# A Minibinder for L-Rhamnose Mutarotase

The target was L-rhamnose mutarotase from Actinomycetes.

Target sequence: MTTFPTTPVPIPANQHRSRRFGQVIGVHPEHRQEYLRLHAAVWPEVEAALTRANVRNYTIFIHDDLLFAYFEYVGDDLEADLASIAADPTTQRWWTHTDPCQRRLTDGPGGPWTEMTEVWHLD

Starting binder sequence: QELEEELELFLEAVETNLERITSPFGRMLKKAKDAKEREKILELFRKSMANFLKIAAEEFLRILEKEEEDDDQ

Modelled complex:
Amino acid sequence: MTTFPTTPVPIPANQHRSRRFGQVIGVHPEHRQEYLRLHAAVWPEVEAALTRANVRNYTIFIHDDLLFAYFEYVGDDLEADLASIAADPTTQRWWTHTDPCQRRLTDGPGGPWTEMTEVWHLD
Amino acid sequence: QELEEELELFLEAVETNLERITSPFGRMLKKAKDAKEREKILELFRKSMANFLKIAAEEFLRILEKEEEDDDQ
Repeated sequence: MTTFPTTPVPIPANQHRSRRFGQVIGVHPEHRQEYLRLHAAVWPEVEAALTRANVRNYTIFIHDDLLFAYFEYVGDDLEADLASIAADPTTQRWWTHTDPCQRRLTDGPGGPWTEMTEVWHLD
Repeated sequence: QELEEELELFLEAVETNLERITSPFGRMLKKAKDAKEREKILELFRKSMANFLKIAAEEFLRILEKEEEDDDQ
């Protein structure tokens, strides 16, 4: 499961520091255990697709019924890499298992995860 | 698990995945510099969408078959 910014975020040319993404989504309480079971053994091809797409340090935290994702992007063409993830057949199948577990916090485009604003960073 | 609830979750997933597929390809097409690059992008889009629609149809049928099994005596 991946959600990337779909709205414009000002990213200066050749600035890699805007490559950090923080996202939040809900988990349906009745599917919480299924979500955890799925992520205890993420399918290898799903992991490979993310790695090939230049995604690094993809981490999901859970607190109550909220999921918080953090990841870094180290590539040069975000749109092409997002398209490669979306085109992966195993990832598409994976999403049929994870999407029913997740509860959108906001309606409209740019989902299903809600993008968070980075307010501070230390190297 | 009621059929109506499962169908609602399925439809939300379909909408989500249509956005996942279409959003990056739209931006790639805007940046394409020539017809060769555009055709490569369109072919990738066609494959991605075709695979998703196949998966969605399979998932829809699975939901209906599960409801049929739950109703059996």

All structures and binding effects described here were predicted by computation, and none is an experimental observation.

## The binder face opposite target Q92

The first candidate carried I21R/N51R/I55L: a far worse binder than the starting design, by prediction. On binder helix 2, N51 had rested against target P89 and Q92 and hydrogen-bonded to Q92, while I55 had packed against target Q92 and R93. I21, on helix 1, had only grazed target A86 and Q92. The candidate could not be placed reliably on the target, so no single change could be blamed.

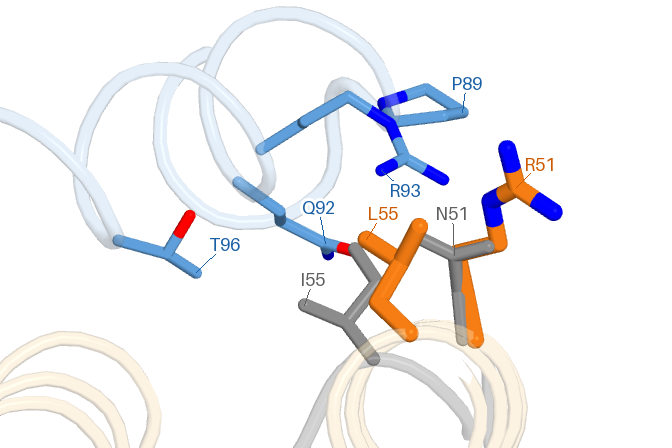
Binder changes I55L and N51R beside target P89, Q92, R93 and T96, with old side chains in gray, new ones in orange and target residues in blue. These views use one predicted model apiece and draw its polar contacts as dashes; some don't hold up in repeat predictions, and the text doesn't count them.

Predicted binding after I21Y alone was far worse than that of the current lead, still the starting design. Again no dependable bound structure emerged. Since isoleucine had made so little contact, the failure of both tyrosine and arginine suggested a lack of room for longer side chains.

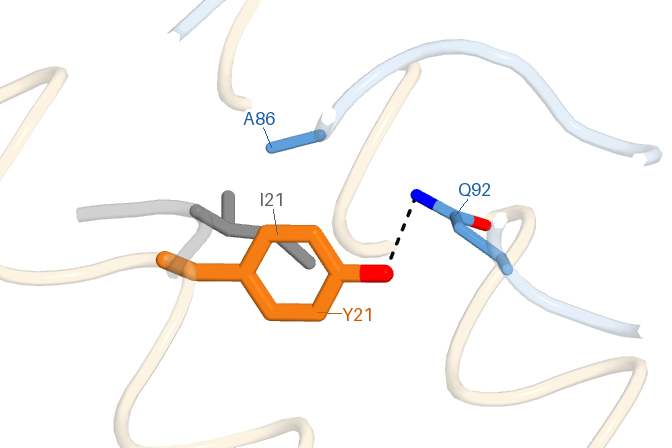
Binder change I21Y beside target A86 and Q92.

## The middle of helix 1

The P24I variant's modelled grip on the target was far tighter than before. Proline had packed against target L82 and A83, and isoleucine kept those contacts while also reaching E79. Proline lacks the backbone NH needed for helical hydrogen bonding, so its removal may have relaxed helix 1. Elsewhere, binder L9, A13 and N17 gained packing against target H31, P100 and W95, respectively, although some contacts disappeared, including the salt bridge from binder K31 to target D77. This candidate became the current lead.

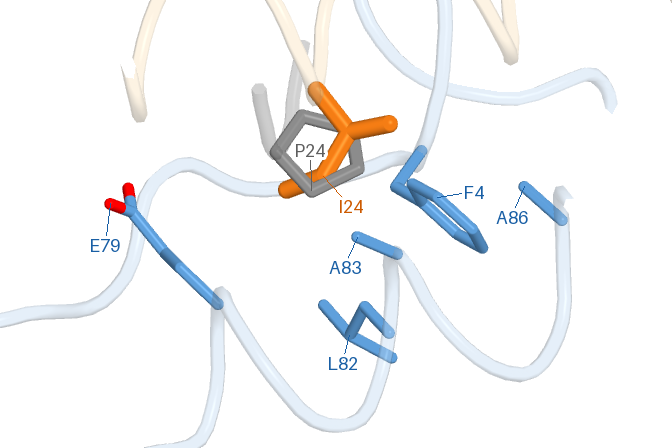
Binder change P24I beside target E79, L82, A83 and A86.

The R20H/K31I/I55V variant was expected to bind less tightly than the current lead, and was set aside. Binder R20 had lain against target T3, W95 and P112 and formed a salt bridge with D99. The shorter, mostly neutral histidine touched W95 and G111 but lost that bridge. Binder I31 kept lysine's packing against target E79 without its charge pairing, while V55, like I55, contacted target P89 and R93. The lost salt bridges offered a plausible explanation, though neither was tested alone.

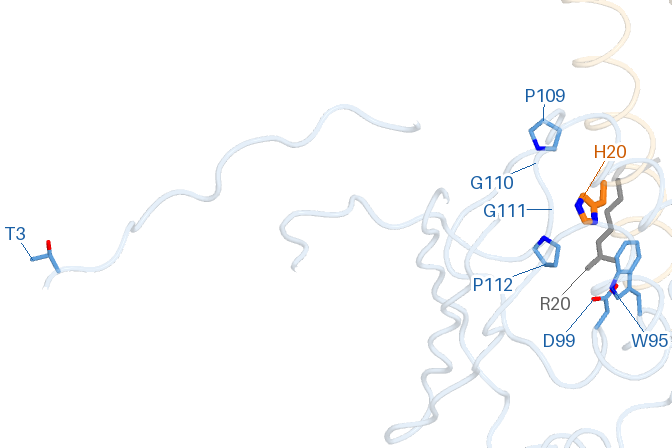
Binder change R20H beside target T3, W95, D99, G111 and P112.

I24W/E58D rendered the binder far less potent at binding the target in the model. Tryptophan kept target L82 and A83, left E79 and spread onto I85, A86 and W95. On helix 2, the shorter aspartate scarcely reached target R93, with which E58 had formed a salt bridge. Binder R27 also lost its bridge to target E79. Either the bulky ring or the shortened acid could have been responsible, and wider contact at position 24 did not rescue the pair.

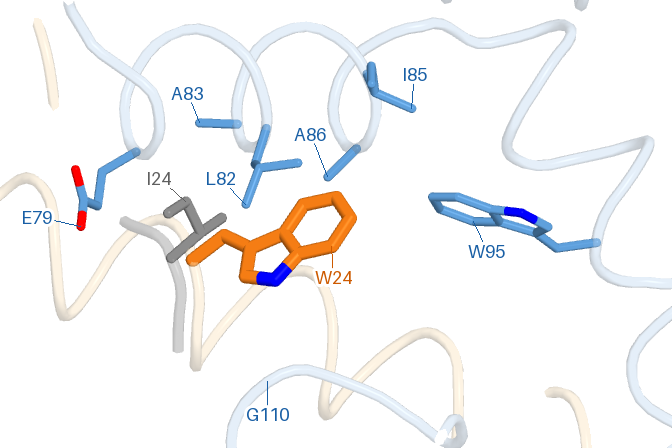
Binder change I24W beside target E79, L82, A83, I85, A86 and W95.

## Helix 1 near target D99 to P112

Following T16S/E19Y/S48R, the complex showed severely impaired predicted binding, with no trustworthy arrangement of the two chains. In the current lead, binder T16 packed against target P112, and E19 touched target M1 and paired with R104. Binder S48, on helix 2, sat against target A87 and hydrogen-bonded through its backbone to Q92. Arginine may have crowded that close approach, but the loss of a methyl group at 16 and a charge at 19 could also have mattered.

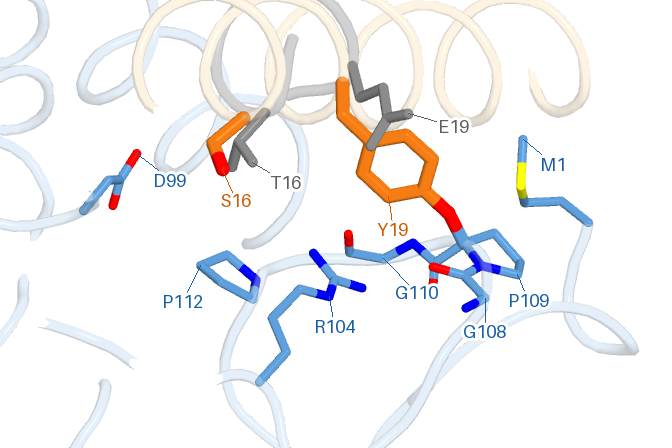
Binder changes E19Y and T16S beside target M1, D99, R104 and P112.

Next came A13V/S48D/E58R: a much poorer binder in the calculation, also without a reliable placement. Valine added bulk where binder A13 had met target P100, and aspartate brought a charge to the position beside target A87. Arginine at 58 replaced the partner of target R93 with a like charge. Each was a conceivable liability, and their effects could not be separated.

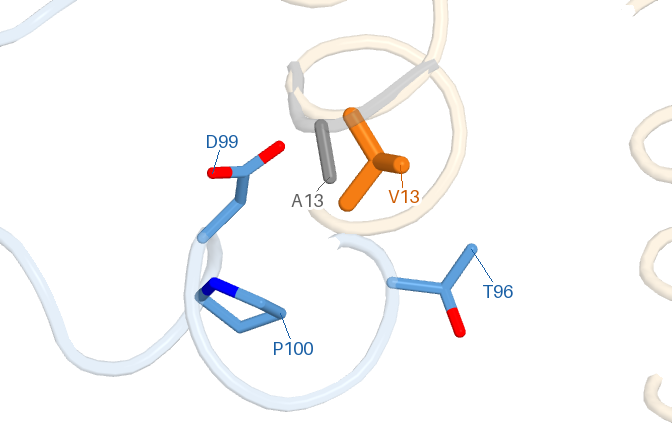
Binder change A13V beside target T96, D99 and P100.

## Helix 2 at target P89 and R93

Computed binding after I55E was far worse than that of the current lead. Isoleucine had packed against target P89 and R93. Glutamate lost P89 and formed a salt bridge with R93, while binder E58 and E59 both lost their bridges to that arginine. The new acid apparently competed for a partner already engaged, at the cost of nonpolar packing.

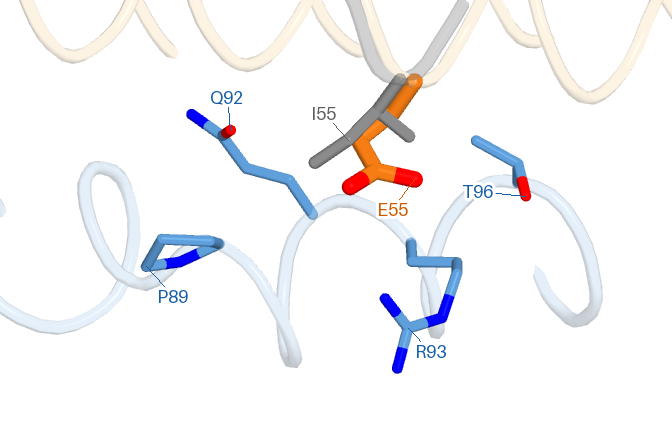
Binder change I55E beside target P89, Q92, R93 and T96.

The I55A variant's predicted hold on the target was also far looser than before, and its position on the target was uncertain. Alanine introduced no charge, so this result pointed to the packing itself. A methyl group was probably too small to cover the ring of target P89 and the aliphatic stem of R93.

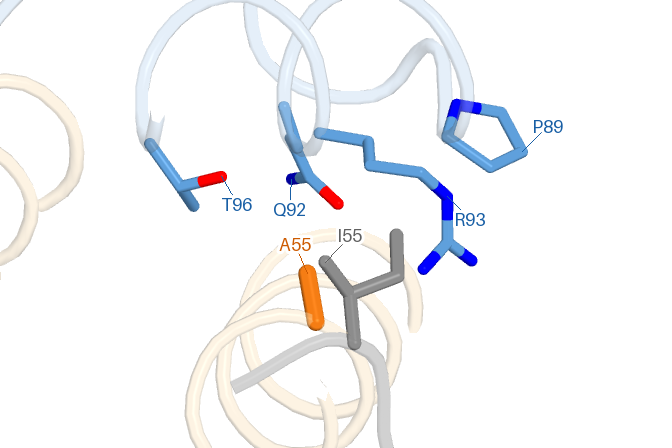
Binder change I55A beside target P89, Q92, R93 and T96.

## Positions 24 and 9 of helix 1

The I24A variant was expected to bind about as well as the current lead, which was retained. Alanine touched only target A83, giving up E79 and L82, while binder F25 gained contact with target A87 and K31 paired with target D77. Isoleucine's extra packing thus seemed dispensable, supporting the inference that P24I had helped largely by removing proline.

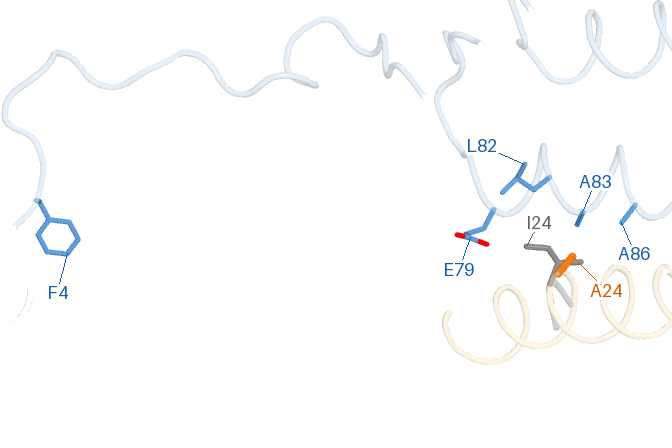
Binder change I24A beside target E79, L82, A83 and A86.

L9N was predicted to render the binder far less potent at binding. Leucine had packed against target H31 and P100, both of which asparagine only brushed. Binder M28 also lost contact with target A80, and E59 lost a hydrogen bond to target H97. Asparagine is short, polar and a poor helix former, so it may have surrendered packing while offering nothing in return.

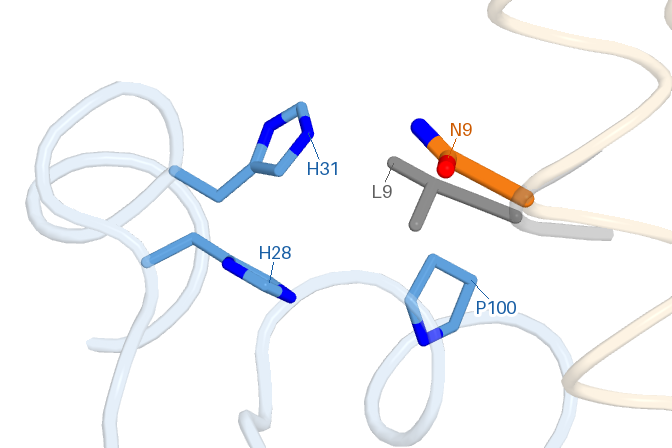
Binder change L9N beside target H28, H31 and P100.

Following I24G, the modelled complex showed greatly impaired binding. Glycine kept none of isoleucine's contacts with target E79, L82 and A83, and binder E59 again lost its bond to target H97. The contrast with alanine suggested that position 24 needed at least a methyl group, whether to touch target A83 or to steady the helix, which both glycine and proline tend to disrupt.

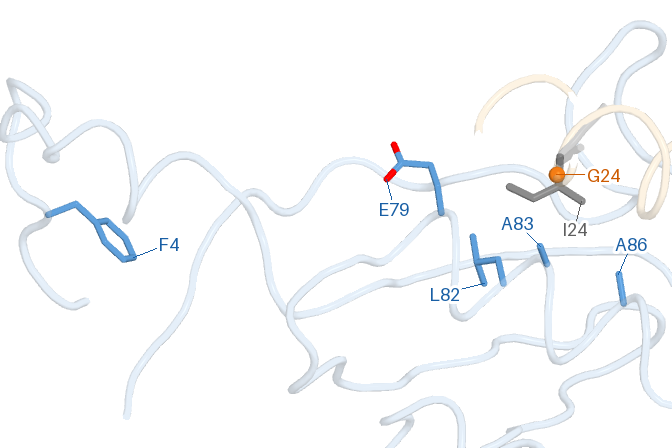
Binder change I24G beside target E79, L82, A83 and A86.

The next candidate was L9M/L44I/E58W: a far weaker predicted binder. Methionine preserved leucine's contacts with target H31 and P100. On helix 2, however, I44 lost the packing of L44 against target A87, and W58 made no lasting contact in place of the salt bridge to target R93. These losses made the helix 2 changes the likelier causes.

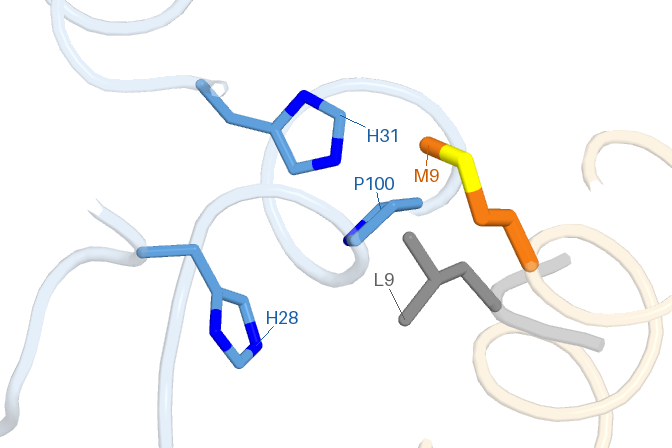
Binder change L9M beside target H28, H31 and P100.

## Side chains along both helices

Predicted binding after E19D/K31N/S48A was on par with that of the current lead, and the changes were not kept. Binder D19 lost the contact with target M1 and the salt bridge to R104, while N31 gave up the bridge to target E79 and hardly touched it. Binder A48 retained serine's packing against target A87 and its backbone hydrogen bond to Q92. Both salt bridges therefore appeared expendable in this combination, and small size seemed to matter more at 48 than a hydroxyl group.

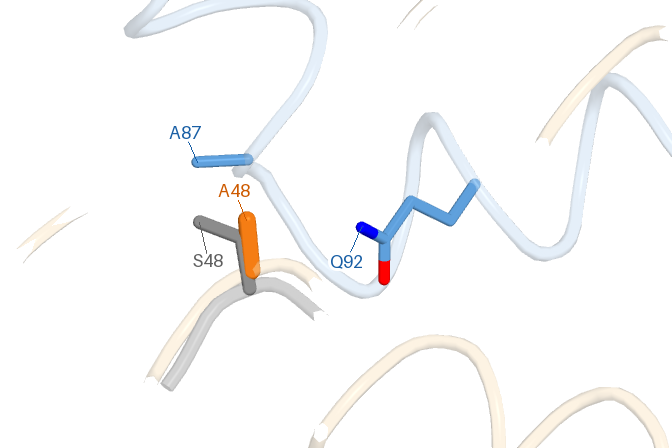
Binder change S48A beside target A87 and Q92.

The L9K/N17T variant's computed grip was tighter than before, and it became the current lead. Lysine lost leucine's packing against target H31 and barely reached P100. Threonine stayed against target W95 but lacked asparagine's hydrogen bond to D99. Meanwhile, binder T16 gained packing against target D99, and F52 against target T96. The contacts of the changed residues did not explain the gain, and neither change was tested alone. Still, leucine was evidently not essential at 9, where lysine may have suited the helix better than asparagine had.

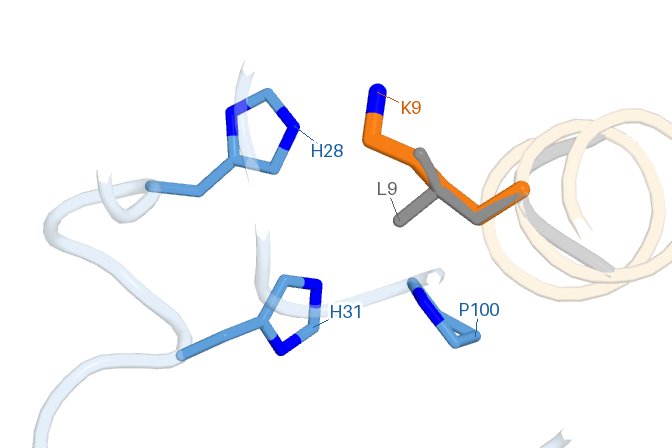
Binder change L9K beside target H28, H31 and P100.

The K31R/I55V/R62K variant was expected to bind more tightly than the current lead, and replaced it. Binder R31 formed a salt bridge with target D77, where lysine had paired with E79. Valine kept target P89 and R93 but released Q92, and binder S48 and N51 gained hydrogen bonds to the target backbone at A86 and A87, respectively. Binder R62 had grazed target H97, whereas K62 lay near the like charge of target R93. Helix 2 may have settled more favorably, but I55V had also appeared in a weaker candidate and could not be credited alone.

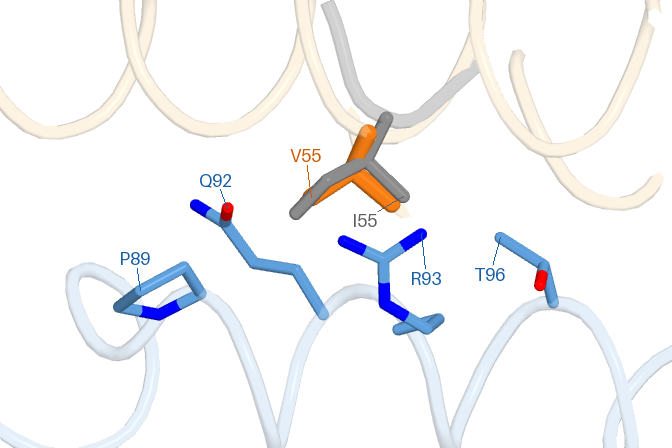
Binder change I55V beside target P89, Q92, R93 and T96.

## What the predictions favor

The best design carried L9K/N17T/P24I/K31R/I55V/R62K. It was predicted to bind far better than the starting design, with a confidently modelled interface.

Final binder sequence: QELEEELEKFLEAVETTLERITSIFGRMLKRAKDAKEREKILELFRKSMANFLKVAAEEFLKILEKEEEDDDQ

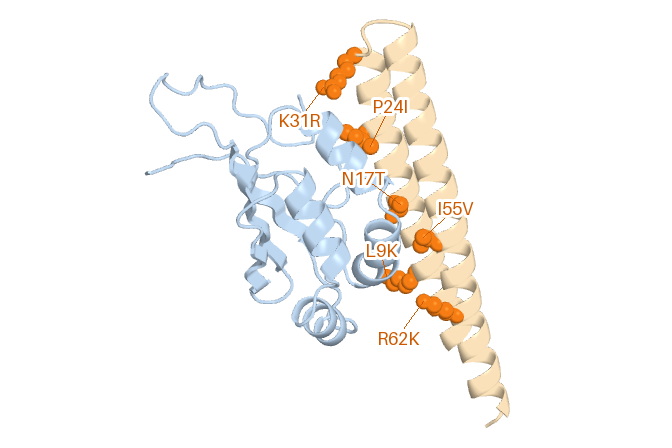
The final complex, with the target in pale blue, the binder in pale orange and side chains that differ from the start as orange spheres.

On helix 1, the predictions favored a small or medium nonpolar residue at 24, with F25 and M28 alongside it against target A83. Binder R20 combined packing on target W95 and P112 with a salt bridge to D99, while R27 and R31 met target E79 and D77. Lysine at 9 and threonine at 17 were favored as a pair.

On helix 2, they favored isoleucine or valine at 55 against target P89 and R93, and serine or alanine at 48, near L44 at target A87. Binder N51 and F52 lay against target P89 and Q92, respectively. Glutamates at 58 and 59 paired with target R93, and every candidate that replaced E58 fared far worse, although always with other changes.

The clearest choices to avoid, judged from single changes in the model, were proline or glycine at 24, tyrosine at 21, asparagine at 9, and alanine or glutamate at 55. Combined changes also cast suspicion on tryptophan at 24, histidine at 20 and charged residues at 48.